The target is profilin-4 isoform X2 from Clupeocephala, possibly a single domain of it: MDSCPLITDTLTTGKLKAQITHQEAQMFIDAFKYLTIIREQGIFFDEKAFTCVRADRNSIYCKCGDNGLILVKTALFVIVATYNENMYPSVCVEASEKLAEYLREKGK

The starting binder is a nanobody of 114 residues: QVQLVESGGGLVQAGGSLRLSCAASGSSISDYAMGWYRQAPGKQRELVAAISLSGETDYADSVKGRFTLSRDNAKNTVYLQMNSLKPEDTAVYYCNVIFNLRYWGQGTQVTVSS

Co-folded model of the target and the binder:
């Protein structure tokens, strides 16, 4: 079973998924606006303090032990994915980035 | 556990100034990026000012040039100086640890009359 669940959300209020709160969705959007801060502070999510491994305009990768949080931004979406100890981080990163590229090709 | 208490709000005429304080207890803020948020009636809470560990600041476009955020780590406090206030600045103002968002206090009401 794939242990890299993807949670897709929009930058608009009309597409928010029920698996994260509005506050959490806005926090993920804000992370892309304040890259210096996310690089320094990391992000608290799912009861874990994730540290930032990498952040740029399109992608933010964070870790807490064997758990990971991956954010990938497109024009209309922020893809949110997590992984745990049962999955290689590279598999989750690749899946998230491939989905983002597909969305960008569709103008999304 | 961090507890954050906002103060300094009030009623002020347009063009006026207020200085908000966010006093922290339970833990030192010196290791955290801090932010001020505001929530106007019927609107979602928005981040308006942020200050990094190193003291670098960033602001929402709507307040840039009018608001100044600073920190005093020795007093475990952050300050928001609000100048040239406009009626659209009317809101409850909250501080929090940026990208953590677990420590909301009661906020402090700012009301700007025309």
């Amino acid at each position: 079973m794939d242990s890299c669940p993807l949670i897709t959300d929009t930058l608009t209020t009309g597409k928010l998924k029920a698996q994260i709160t509005h506050q959490e969705a806005q926090m993920f959007i804000d992370a892309f606006k304040y890259l210096t801060i996310i690089r320094e502070q990391g992000i608290f999510f799912d009861e874990k303090a994730f540290t930032c491994v990498r952040a740029d305009r399109n992608s933010i990768y964070c870790k807490c032990g064997d758990n990971g949080l991956i954010l990938v931004k497109t024009a209309l979406f922020v893809i949110v994915a997590t992984y745990n100890e049962n999955m290689y981080p590279s598999v989750c990163v690749e899946a998230s980035e491939k989905l983002a590229e597909y969305l960008r090709e569709k103008g999304k | 556990q961090v507890q954050l208490v906002e103060s300094g709000g009030g009623l002020v005429q347009a063009g006026g100034s207020l200085r908000l304080s966010c006093a922290a207890s339970g833990s030192s803020i010196s290791d955290y990026a801090m932010g001020w948020y505001r929530q106007a009636p019927g609107k979602q809470r928005e981040l308006v000012a942020a200050i990094s560990l190193s003291g670098e600041t960033d602001y929402a476009d709507s307040v840039k040039g009018r608001f100044t955020l600073s920190r005093d780590n020795a007093k475990n406090t952050v300050y928001l100086q609000m100048n040239s206030l406009k009626p659209e600045d009317t809101a409850v103002y909250y501080c929090n640890v940026i990208f953590n968002l677990r420590y909301w206090g009661q906020g402090t009401q700012v009301t700007v009359s025309s």

The site is largely helical. It offers a hydrophobic patch made of target M27, A31, I37 and I38, continued on a strand by I43 and F44 and bordered by Q23, D30, Y34, E40 and Q41. The binder's CDR3 loop places F99 on this patch, where its backbone also hydrogen-bonds to the backbone of target F44. CDR1, CDR2 and the framework meet the border. Residues are numbered sequentially along each chain, not by an antibody scheme.

All structures and effects on binding here are computed predictions, not measurements. Each mutant is made from the running best and compared with it.

The first mutant combines F99->L and L101->F in CDR3, and predicted binding moves sharply downward. Binder F99 originally spans the hydrophobic patch, while L101 rests against target Q23 and M27. The mutant cannot be placed reliably on the target, so its contacts are unknown. Both positions stay hydrophobic, which suggests that shape matters too, but neither mutation can be blamed alone.

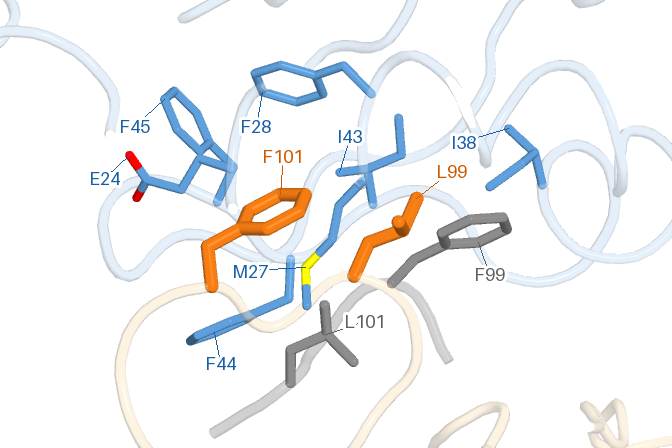
F99->L and L101->F, with old side chains in gray, new ones in orange, and target residues including M27, I38 and F44 in blue. These views use one predicted model apiece and draw its polar contacts as dashes; some don't hold up in repeat predictions, and the text doesn't count them.

The binder is next altered by Y32->H and F99->L, and its modelled grip loosens greatly. In CDR1, histidine only grazes target Q41, as tyrosine does. Binder L99 keeps the backbone bond to target F44 and the contacts with A31, I37, I38 and I43, but no longer packs against M27 or D30. The likeliest reading is that leucine is too small to cover the patch.

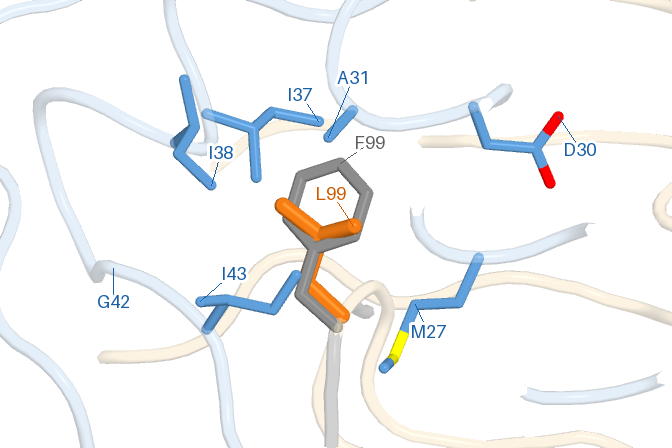
F99->L among target M27, D30, A31, I37, I38 and I43.

In the mutant with S54->D and F99->R, the predicted bond with the target is far weaker than in the running best. No dependable pose emerges, although chemistry suggests a cost for each change. Arginine brings a charge to the hydrophobic patch, and aspartate puts an acid in CDR2 where serine lightly touches the acidic target E40.

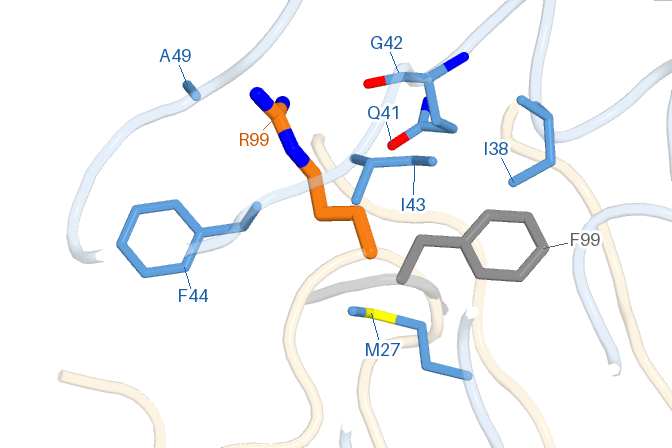
F99->R with target M27, I38, Q41, I43 and F44.

Computed affinity following D31->E turns out essentially unchanged. Binder D31, in CDR1, only skims target Q41, and the longer glutamate finds no lasting partner. The swap keeps the charge at a peripheral position, so there is probably little to gain or lose. It is not carried forward.

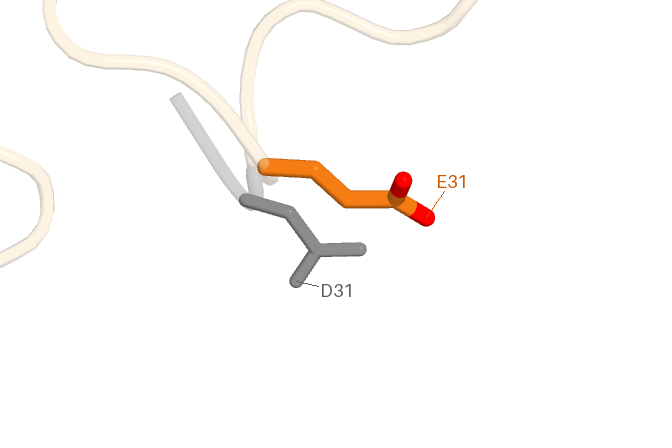
D31->E, with no target residue close enough to be drawn.

Set against the running best, the S54->A mutant is predicted to bind about equally well. Alanine brushes target E40 just as serine does, so the hydroxyl appears dispensable. Elsewhere, binder I98 gains a backbone hydrogen bond to target Q41, without evident benefit. The starting design stays in place.

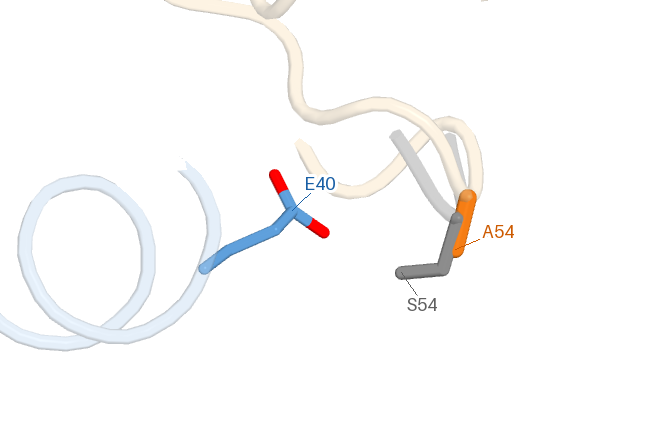
S54->A beside target E40.

The binder bearing D31->Q and I98->N falls far short of the running best in predicted binding. Before the change, binder D31 is at the fringe of target Q41, and binder I98, in CDR3, lies against target I37. Afterward the pose is too uncertain to read. A polar amide may be a poor neighbor for I37, though its effect cannot be separated from the loss of charge at binder position 31.

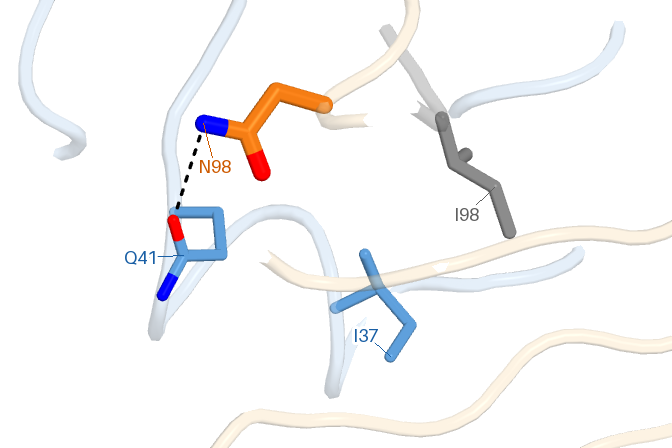
I98->N near target I37 and Q41.

With S52->D and L101->M, predicted binding goes down. In CDR2, binder D52 sits more firmly on target I37 than serine does, but brings a negative charge near target E40. Binder M101 keeps target M27 and loses Q23.

The surroundings shift as well. Binder D58 gains a salt bridge to target K33 and a hydrogen bond to target Y34, which binder F99 now also touches. Meanwhile binder L47 and I98 lose their packing against target Y34 and I37, and binder L53 loses its backbone bond to target E40. The new contacts apparently do not repay the losses.

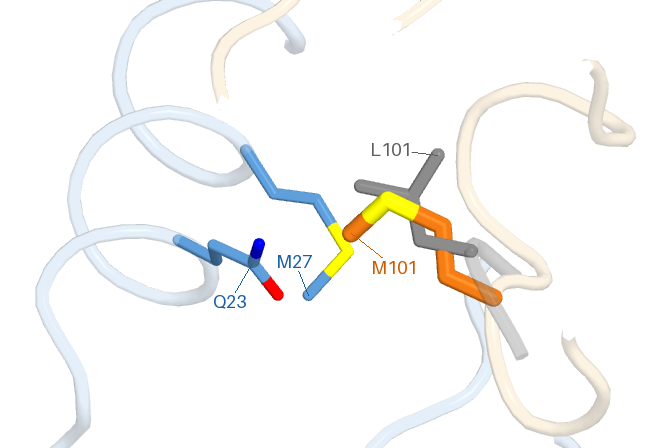
L101->M beside target Q23 and M27.

Altering the binder by A33->S and L101->S greatly loosens its expected grip. In CDR1, S33 keeps the backbone hydrogen bond to target Q41 and adds a side-chain one. Binder S101, however, trades leucine's packing against target Q23 and M27 for glancing contact with E24, M27 and F44, and binder L53 loses its backbone bond to target E40. The lost hydrophobic bulk plausibly outweighs the added hydrogen bond.

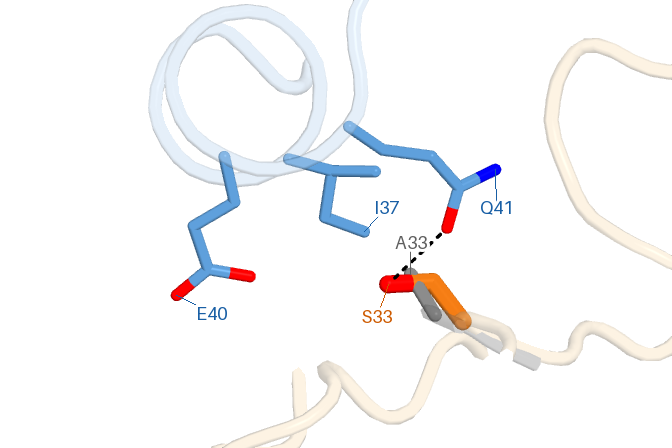
A33->S with target I37, E40 and Q41.

In the mutant with A50->F and S52->R, the modelled bond is much weaker than in the running best. Both original CDR2 residues are small and just reach target I37, with the serine also near target E40. No trustworthy placement is found for the mutant. Two large side chains so close together may crowd this surface, but the pair does not show whether either would fit alone.

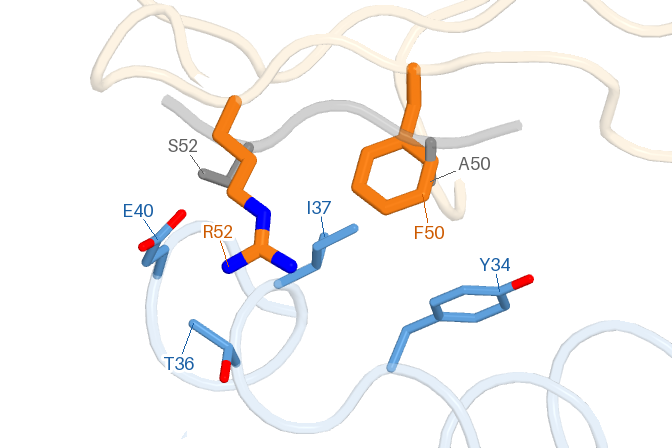
A50->F and S52->R facing target Y34, T36, I37 and E40.

Predicted affinity after N100->I comes out lower. Both side chains at this CDR3 position lie against target F44, and binder I98 gains a backbone hydrogen bond to target Q41, so the contacts do not explain the drop. One possibility is that the loop prefers asparagine, which adopts backbone shapes that are difficult for the branched isoleucine.

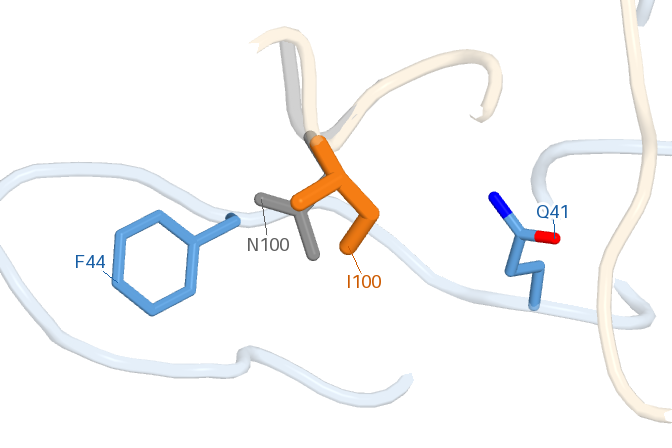
N100->I with target Q41 and F44.

Compared with the running best, the mutant with S52->A and D58->S is predicted to bind about the same. Binder A52 settles against target I37, and binder S58 keeps aspartate's contact with target Y34. The backbone bond from binder I98 to target Q41 appears again. Small neutral residues seem tolerated at these CDR2 positions, but neither mutation is kept.

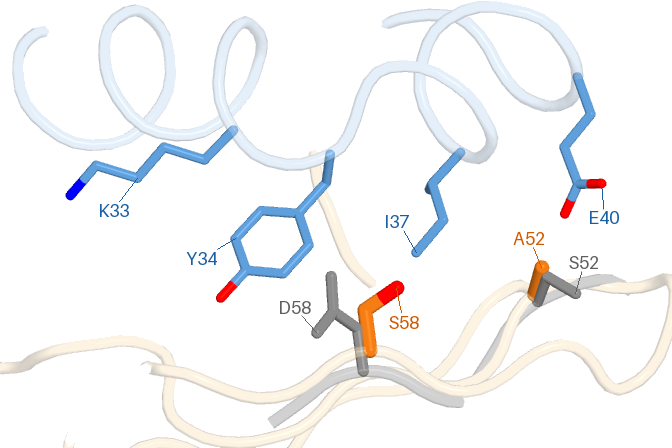
S52->A and D58->S with target K33, Y34, I37 and E40.

The binder bearing Y32->K outperforms the running best in predicted binding. Lysine, like tyrosine, makes only slight contact with target Q41. Binder I98 gains its backbone bond to Q41, but that bond also appears in mutants that do not improve, so the contacts leave the gain unexplained. Y32->K is carried forward in the new running best.

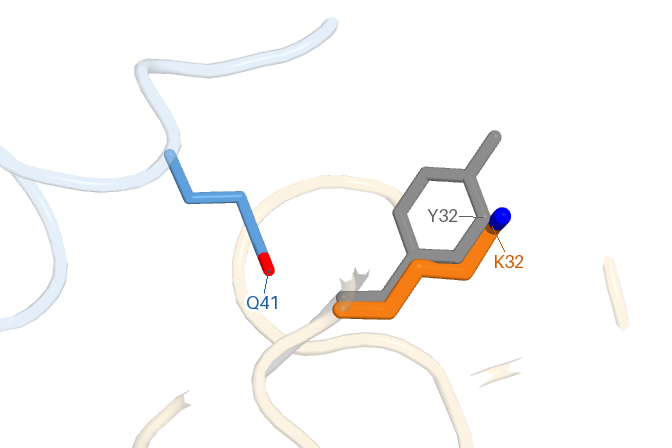
Y32->K near target Q41.

With S54->H and F99->H, computed binding drops steeply. The mutant has no reliable pose to set beside serine's light touch on target E40 and phenylalanine's broad coverage of the patch. Histidine is aromatic but smaller and more polar than phenylalanine, so it probably suits the patch poorly, though the change at binder position 54 may contribute.

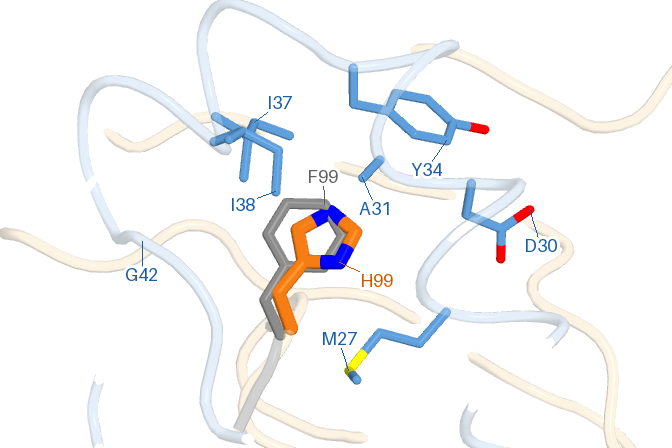
F99->H among target M27, D30, A31, Y34, I37 and I38.

The binder is then altered by K32->Y and R102->E, and its predicted grip becomes much looser. The reversion gives up the earlier gain, with tyrosine again grazing target Q41. In CDR3, E102 lies against target F44 as arginine does. Binder I98 loses its backbone bond to target Q41 and binder W104 its packing against target Q23, while binder L101 picks up target E24. The charge reversal may add a penalty at a site with several acids, but its share is not isolated.

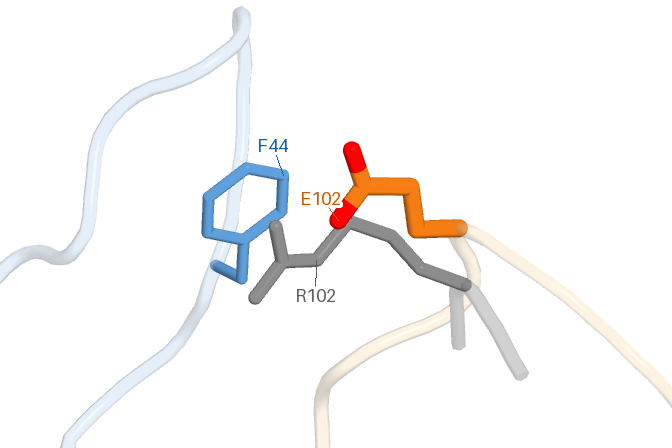
R102->E beside target F44.

In the mutant with K32->R and F99->W, the modelled bond is far weaker than in the running best. Binder R32 has no stable partner. Binder W99 retains only target M27 and I38 and loses the backbone bond to F44, from which binder N100 also pulls away. Binder A33 and I98 lose contacts too, while L47, A50 and S52 gain some at the border. Tryptophan seems too large to seat as phenylalanine does.

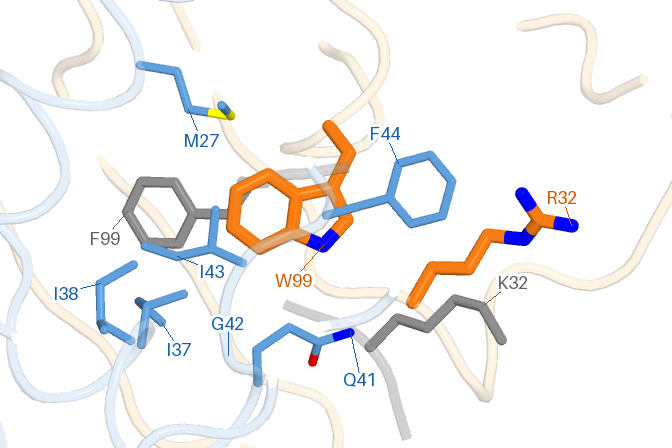
F99->W and K32->R with target M27, I37, I38, Q41 and F44.

Expected affinity following S52->R and L53->R turns out higher. In the running best, these CDR2 residues only brush the target around I37, E40 and Q41. Now both arginines form salt bridges with target E40, and binder R52 also lies along target T36 and I37. Long, positive side chains appear to suit this acidic edge. S52->R also belongs to the much weaker mutant with A50->F, which points to the phenylalanine or the combination as the trouble there. Both arginines join K32 in the running best.

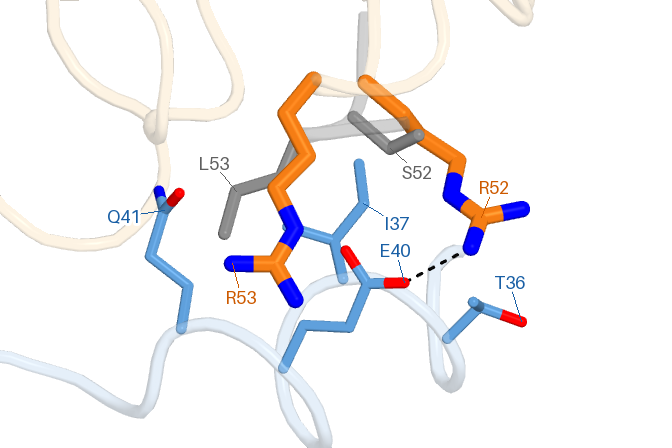
S52->R and L53->R with target T36, I37, E40 and Q41.

Set against this running best, the I98->T mutant is predicted to bind worse. Threonine keeps the backbone bond to target Q41 but gives up the packing against I37. Binder W104 loses its hold on target Q23, while binder A33 gains packing against target Q41 and binder Q44 and E46 reach target Q26. As with asparagine, a polar group may be unwelcome beside target I37.

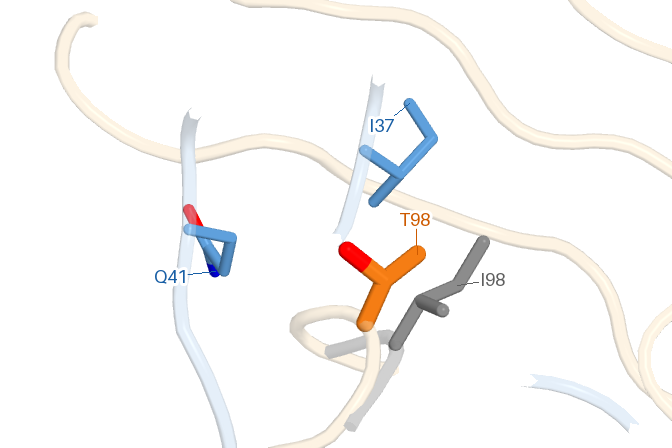
I98->T near target I37 and Q41.

The binder bearing K32->N and I98->A surpasses the running best in predicted binding. Binder N32 hydrogen-bonds to target Q41, which lysine only grazes. Binder A98 gives up isoleucine's packing and backbone bond, and just skims target I37, Q41 and G42. Binder A33 shifts its packing from target I37 to Q41, and framework Q44 takes over from binder W104 at target Q23. The new hydrogen bond may drive the gain, or the small, nonpolar alanine may let the binder settle differently. Neither is tested alone, and both are kept.

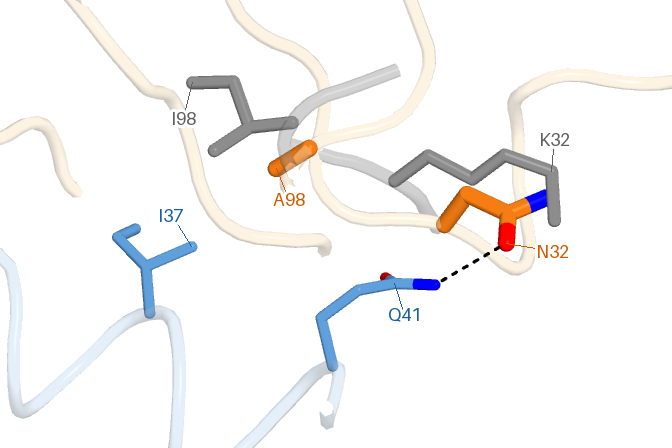
I98->A and K32->N with target I37 and Q41.

The overall best carries Y32->N, S52->R, L53->R and I98->A, and is predicted to bind far better than the start, with a confidently modelled interface: QVQLVESGGGLVQAGGSLRLSCAASGSSISDNAMGWYRQAPGKQRELVAAIRRSGETDYADSVKGRFTLSRDNAKNTVYLQMNSLKPEDTAVYYCNVAFNLRYWGQGTQVTVSS

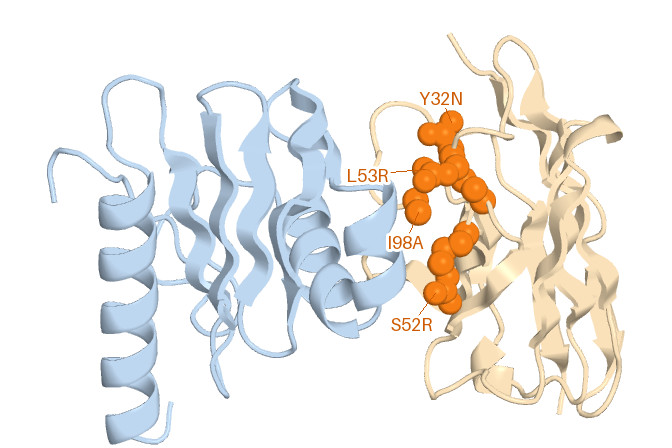
The final complex, with the target in pale blue, the binder in pale orange and the side chains that differ from the start as orange spheres.

The predictions favor a binder that keeps phenylalanine at position 99, covering the hydrophobic patch and pairing its backbone with target F44. Every mutant with leucine, arginine, histidine or tryptophan there fares far worse, though each carries a second mutation. Beside it, they favor keeping binder N100 and R102 against target F44, and binder L101 against target Q23 and M27.

At the border, they favor arginines at binder positions 52 and 53 facing target E40, although the final model shows packing and a backbone bond there in place of the salt bridges. They also favor an asparagine at position 32 that bonds to target Q41, paired with alanine at 98. Framework residues 44 to 48 extend the final interface along target Q23, Q26, D30 and Y34. The changes to avoid appear to be polar residues at binder position 98, serine at 101, isoleucine at 100, bulk at both 50 and 52, and, less certainly, new acids at 52, 54 or 102.